# Minibinder mutants against an Alkalicoccus KTSC domain-containing protein

The target is a KTSC domain-containing protein from Alkalicoccus.

Target sequence: MEWTNLHSGKFQRIGYDAEIKQLHVKLHDGRYIIFYEVRESDYVGMFSSSNMNDYFDTNIRGRFPEEEVYSRSSENEA

Starting binder sequence: NEEEESLEEKLDFVRAMGQQLRFVSRLLERREEEGEEDEESEELRRAYRELRRQYLRGQQEVAQAEERAEEEERRRRRRRSQ

The predicted pose of the binder on its target:
């Protein structure tokens, strides 16, 4: 799986694994979200579109199964 | 929201476009070898052309930004030696 570092917009890093069709999104606010069943053409559309943030909000979020990795950082006390 | 991106941001963008161009090129080559001629392959070809256009544009923007950065550095060195 290759990661692409991004500086502008809401994305810090984006990773995609074509063999299992998983899109990994790390946002600047610290959220880490995994999207499942994302086709290669859907992933590539993020980069070929005129606005990556709008494309993501319109065509990715809410259209694929998703799981947030750290949305509820467990308050497991150490 | 910013009108002009920094040189660092422009470099990251060009780097990302180059990575995607390689990725799509590999996909199309693999699909051709496996004889896959479907709508997704045509979508990927279209995306490749778009990415290539954005990549070339980004390279031009980086080159211009690098020239400005070099000019500023030369001006600073000239003033110090006055």
């Amino acid at each position: 799986m290759e990661w692409t570092n991004l500086h502008s917009g809401k994305f810090q890093r984006i990773g995609y694994d074509a063999e299992i069709k998983q899109l990994h999104v790390k946002l600047h606010d610290g959220r880490y979200i995994i999207f499942y069943e994302v086709r290669e053409s859907d992933y590539v559309g993020m980069f070929s579109s005129s606005n990556m943030n709008d494309y993501f909000d319109t065509n990715i979020r809410g259209r694929f199964p998703e799981e947030e990795v750290y949305s509820r950082s467990s308050e497991n006390e150490a | 929201n910013e009108e002009e991106e920094s040189l660092e941001e422009k470099l990251d963008f060009v780097r990302a476009m180059g990575q995607q161009l390689r990725f799509v090129s590999r996909l199309l080559e693999r699909r051709e070898e496996e004889g896959e001629e479907d709508e997704e392959s045509e979508e990927l070809r279209r995306a490749y052309r778009e990415l290539r256009r954005q990549y070339l544009r980004g390279q031009q923007e980086v080159a211009q930004a690098e020239e400005r950065a070099e000019e500023e550095e030369r001006r600073r060195r000239r003033r110090r030696s006055q």

All structures here are modeled, so every binding effect is a prediction rather than a measurement.

1. With E9M/L44D/A47M installed, the binder is predicted to be far inferior to the starting design, which remains the parent sequence. In the parent, E9 rests against target H7, L44 covers target S41 and V44, and A47 grazes target V44 and S48. The mutant cannot be placed reliably, possibly because a charge and added bulk both arrive beside the target's nonpolar V44.

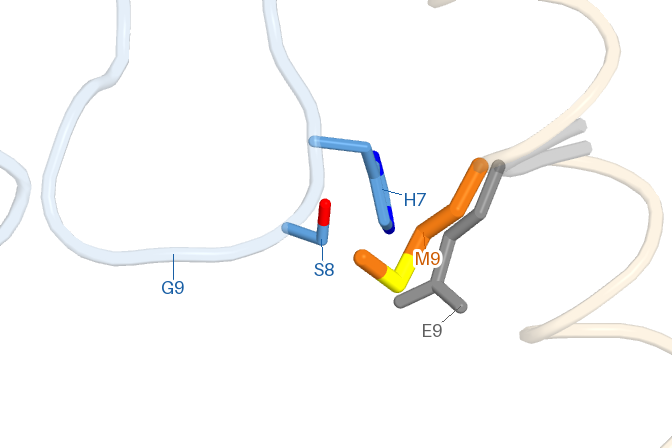
E9M overlaid on the parent pose near target H7, S8 and G9, with the old side chain gray, the new one orange and target residues blue. The close-ups each come from a single predicted structure, whose polar contacts are dashed; the text goes by what most predictions agree on, which may be fewer bonds.

2. For the A16L/L51S mutant, predicted affinity declines sharply. A16 lies at the edge of target T4 and L6, while L51 sits against target F47 and S48. No dependable binding mode emerges. Leucine may crowd the first site, and serine may offer too little nonpolar surface at the second.

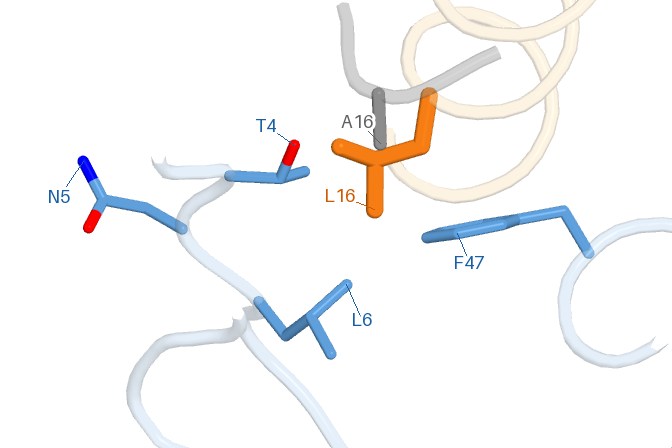
A16L beside target T4, N5, L6 and F47.

3. L27Q/L44R is expected to make the binder stick much less tightly. The leucines that meet target E40 and the target S41/V44 patch both become polar, and the modeled complex is uncertain. Loss of hydrophobic cover is a plausible cause.

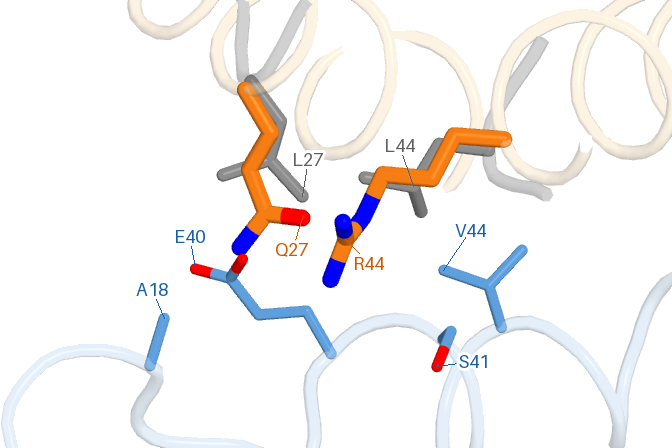
L27Q/L44R overlaid on the parent pose near target A18, E40, S41 and V44.

4. The L27D/E50D mutant engages the target far more weakly in the model than the parent sequence does. Aspartate at 27 would put a negative charge beside target E40, and shortening binder E50 could withdraw it from target S48. Without a trustworthy mutant structure, both explanations are tentative.

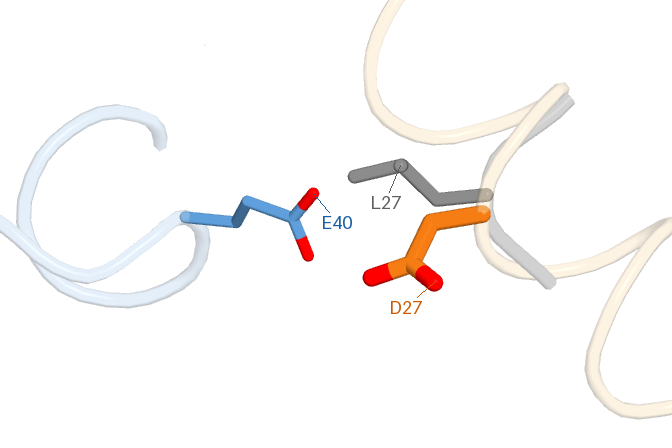
L27D overlaid on the parent pose beside target E40.

5. Carrying E5L/R31K/L51Y, the binder is predicted to attach much less firmly, with no clear docking position. E5 and R31 only skim target S8 and E40, respectively. L51 is more closely engaged, against target F47 and S48, where a tyrosine ring may not fit.

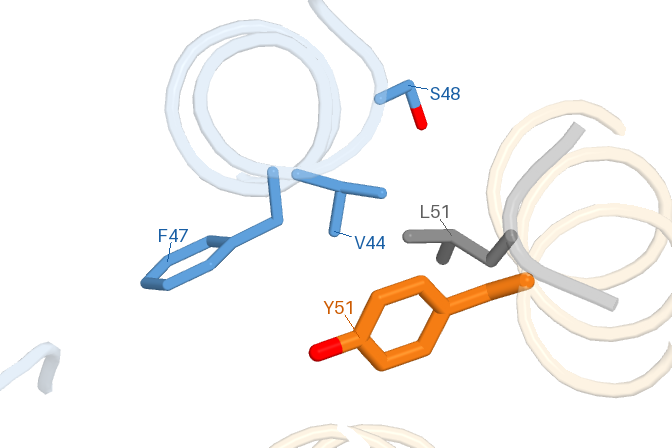
L51Y beside target V44, F47 and S48.

6. Following E5N/L44N, the binder is expected to bind far less tightly, and its placement is unresolved. Since E5 hardly reaches target S8, the likelier cause is a polar amide replacing the leucine over target S41 and V44.

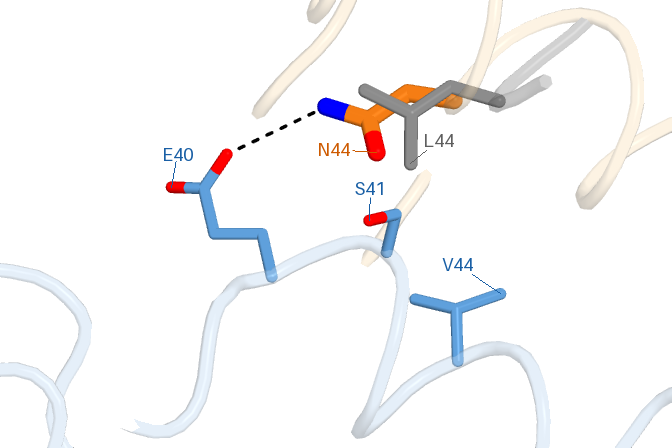
L44N beside target E40, S41 and V44.

7. With Q19N/A47F installed, the design is a much poorer binder in the model and has no well-defined pose. The shorter asparagine may miss the hydrogen bond that Q19 makes to target T4. Phenylalanine may also overfill the space by target V44 and S48.

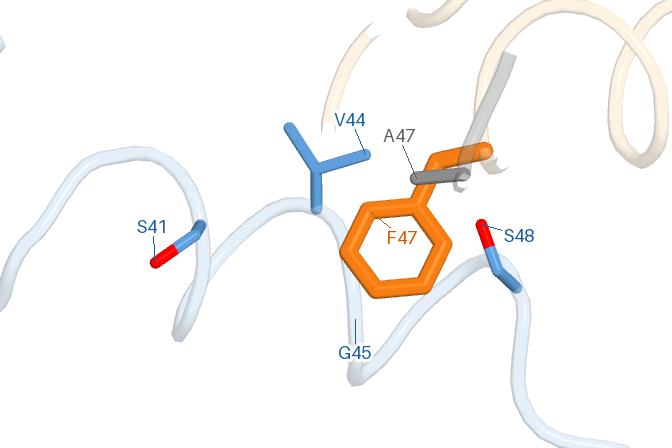
A47F beside target S41, V44, G45 and S48.

8. For the M17R/E50Q mutant, predicted affinity improves, and it becomes the parent sequence. Where M17 leans on target F47, R17 hydrogen-bonds to that residue's backbone, a role suited to arginine's long reach and donor groups. Q50 retains only a glancing contact with target S48, while binder E8 gains contact with target H7. The new hydrogen bond may explain the gain, although neither mutation is tested alone.

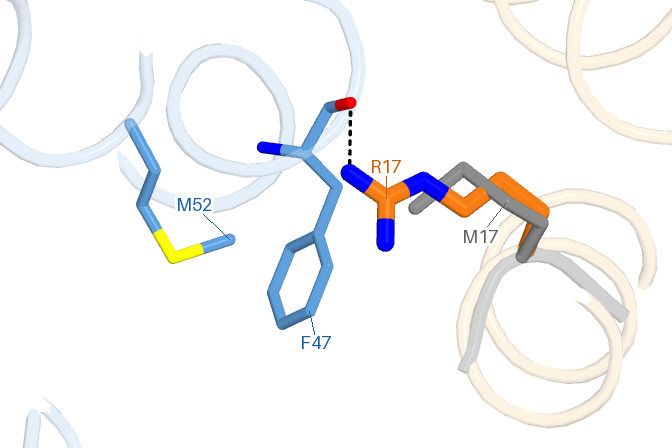
M17R beside target F47 and M52.

9. E9P/E40M is predicted to make the binder stick far less tightly than the new parent sequence, leaving no credible complex. Binder E40 lies near the like-charged target E40, but it also touches target R39 and hydrogen-bonds to the side chain and backbone of target S41. Methionine is a poor substitute for those bonds, and proline may distort the first helix near target H7.

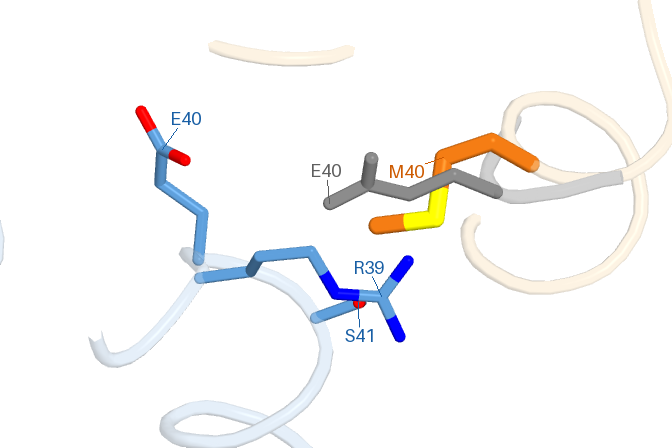
E40M overlaid on the parent pose near target R39, E40 and S41.

10. The E9H/F23M mutant is computed to engage the target much more weakly. In the parent, E9 meets target H7, and F23 nestles against target Y16, Y43 and V44. Both contacts could be disturbed, but the mutant's pose is too uncertain to say which matters.

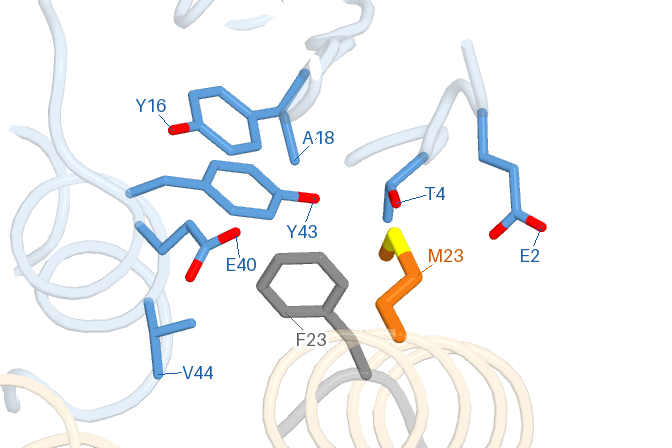
F23M among target residues including Y16, Y43 and V44.

11. Carrying Q20V/R80L, the binder is expected to attach about as firmly as before, so the parent sequence stays. V20 gives up glutamine's hydrogen bond to target Y43 but lies against target Y43, V44 and F47, suggesting that nonpolar contact can serve here. Position 80 has no lasting target contact in either form. Elsewhere, R17 gains a bond to the target S49 backbone, while binder E40 loses its bond to the target S41 backbone.

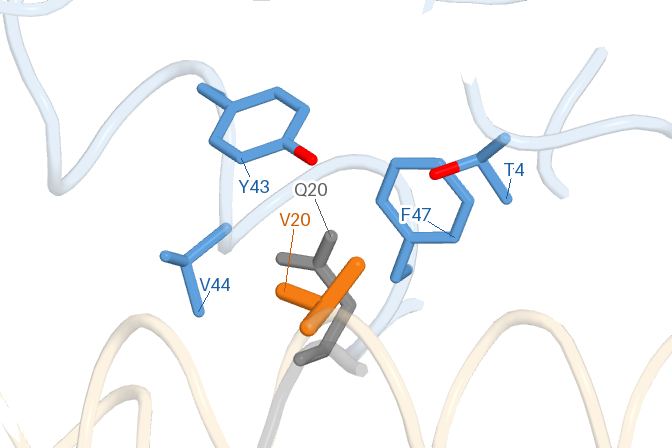
Q20V beside target T4, Y43, V44 and F47.

12. Following E9K/L27F/E40A, predicted binding is far weaker, with no reliable arrangement on the target. The mutations reverse a charge beside target H7, put a rigid ring by target E40, and remove the carboxylate that bonds to target S41. Any of these could contribute.

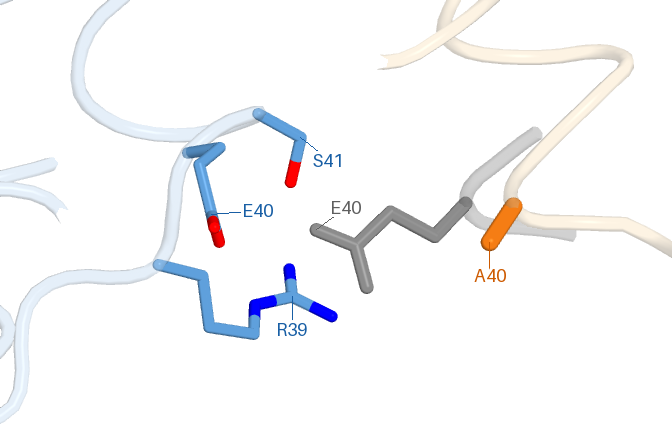
E40A overlaid on the parent pose near target R39, E40 and S41.

13. With E8H/L51F installed, the binder is predicted to be markedly inferior and cannot be docked convincingly. The hydrogen bond from E8 to target H7 may be lost. Phenylalanine keeps position 51 hydrophobic, but like tyrosine it may be the wrong shape for target F47 and S48.

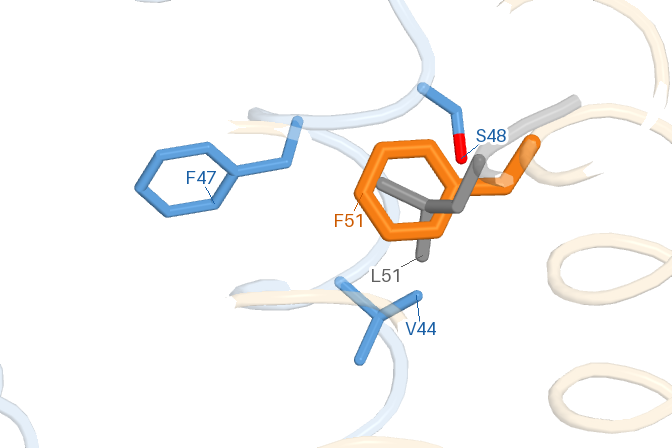
L51F beside target V44, F47 and S48.

14. For the E8I/Q20Y/E40S mutant, computed affinity falls steeply, and the binding mode is unclear. The three parent residues hydrogen-bond to target H7, Y43 and S41, respectively. Valine is tolerated at 20 without that bond, so any harm from tyrosine more probably reflects its bulk.

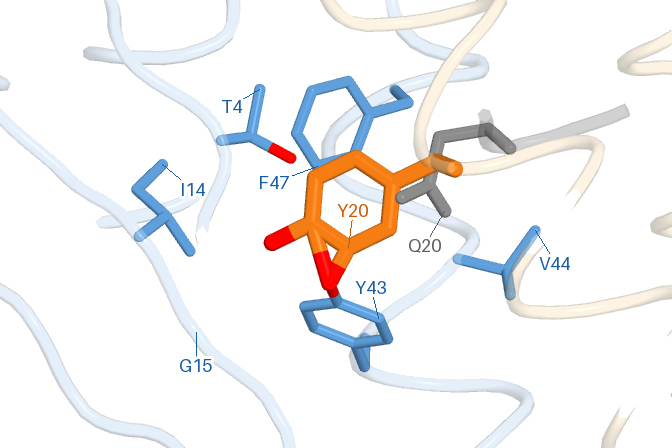
Q20Y among target residues including T4, Y43, V44 and F47.

15. The Q20V/F23I mutant engages the target more strongly in the model and becomes the parent sequence. V20 rests on the target's aromatic Y43 and F47, while I23 contacts target E2 in place of target Y16, Y43 and V44. Binder Q19 and R17 gain hydrogen bonds to the target backbone at W3 and S49, respectively, although binder E8 and E40 lose contacts. Because Q20V makes little difference in mutant 11, F23I or the pairing probably drives the gain, perhaps by letting the first helix settle differently.

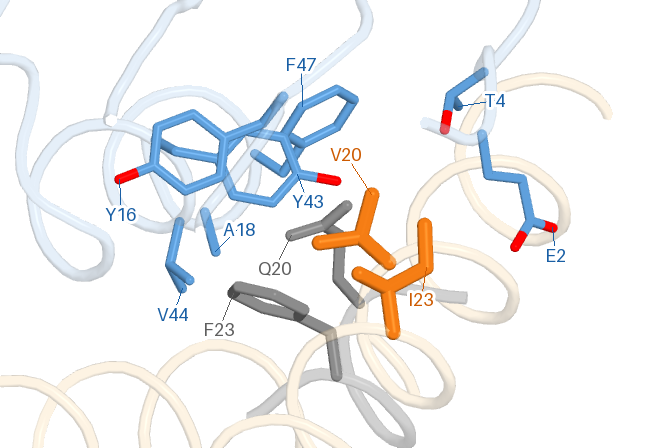
Q20V/F23I among target residues including E2, Y16, Y43, V44 and F47.

16. Carrying D12F/R17H, the binder is expected to attach less firmly than this parent sequence. F12 still touches target H7 but lacks aspartate's hydrogen bond to its backbone. H17 only brushes target F47, whereas arginine bonds to the backbone of target F47 and S49. These losses appear to outweigh the contacts gained around target E40 and S41.

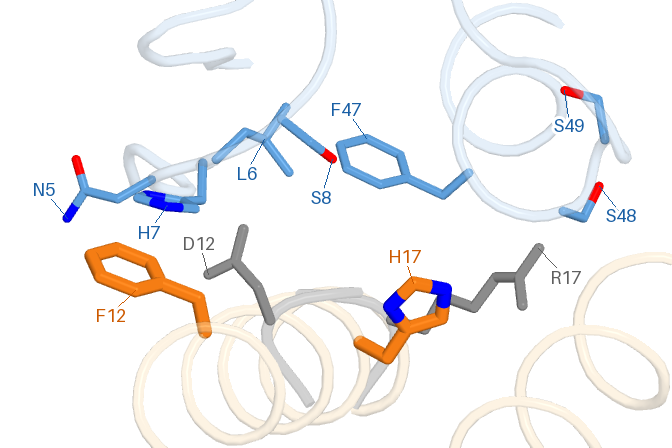
D12F/R17H among target residues including H7, F47, S48 and S49.

17. Following D12A/Q19R/E43K, the binder is predicted to bind less tightly. A12 loses the bond to the target H7 backbone, and K43 touches target S41 without glutamate's hydrogen bond. R19 keeps the bond to target W3 and trades the one to target T4 for a salt bridge with target E2. That apparently fails to compensate, especially as binder R31 and E40 lose their salt bridges to target E40 and K21.

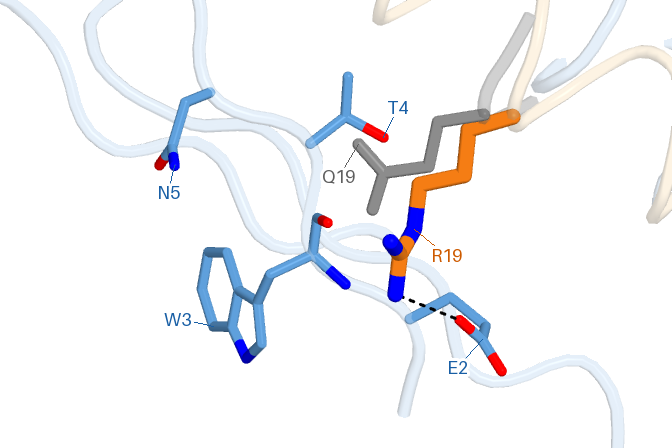
Q19R beside target E2, W3, T4 and N5.

18. F13M/L27M/E40D is predicted to make the binder stick more tightly, and the mutations are kept. M13 retains contact with target M52 but not L6. M27 still meets target E40 and exchanges target A18 for Y16 and Y43, whose rings suit a flexible, sulfur-containing side chain. The acid at binder position 40 switches its salt bridge from target K21 to R39, and binder R15 gains a bond to the target N5 backbone. The mutations' individual shares cannot be separated.

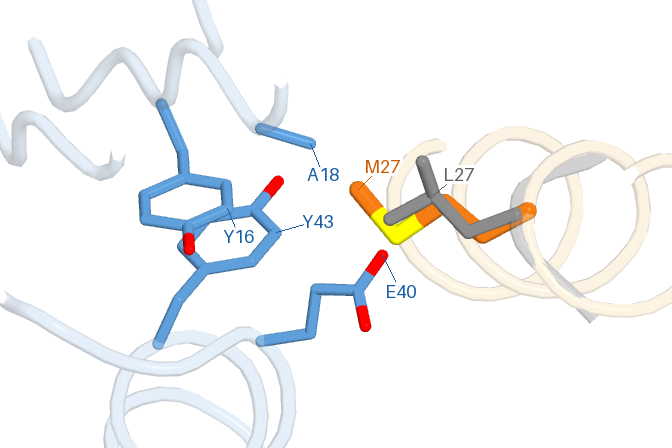
L27M beside target Y16, A18, E40 and Y43.

The best design overall is mutant 18, which carries F13M/M17R/Q20V/F23I/L27M/E40D/E50Q. Its interface is modeled with confidence, and it is predicted to bind far better than the starting design.

Final binder sequence: NEEEESLEEKLDMVRARGQVLRIVSRMLERREEEGEEDEDSEELRRAYRQLRRQYLRGQQEVAQAEERAEEEERRRRRRRSQ

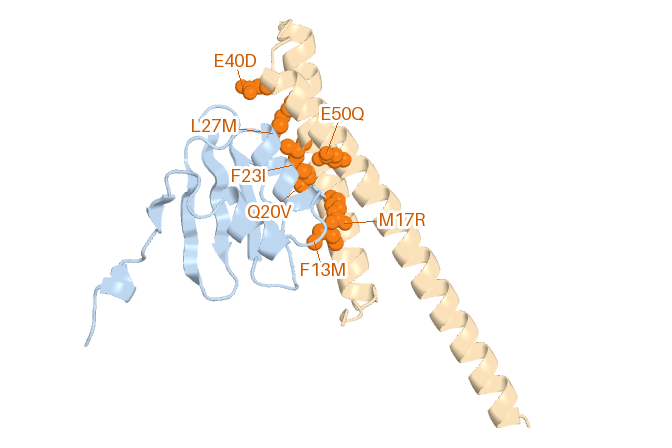
The final complex, with the target pale blue, the binder pale orange and side chains that differ from the start as orange spheres.

The predictions favor a binder that covers the target's Y43, V44 and F47 with small or medium nonpolar side chains: V20, V24 and M27 from the first helix, and A47 and L51 from the second, flanked by I23 and L44. Around this patch they favor hydrogen bonds to the target backbone, from binder D12 to H7, R15 to N5, R17 to F47 and S49, and Q19 to W3. Complementary charges complete the interface, with binder R31 facing target E40, and binder D40 and E43 facing target R39.

The predictions disfavor polar or charged residues at binder positions 27 and 44, added bulk at 47, aromatic rings at 20, 27 or 51, serine at 51, and loss of the acids at 9, 12 or 40. Every mutant combines several mutations, so these preferences are inferred from patterns across the series.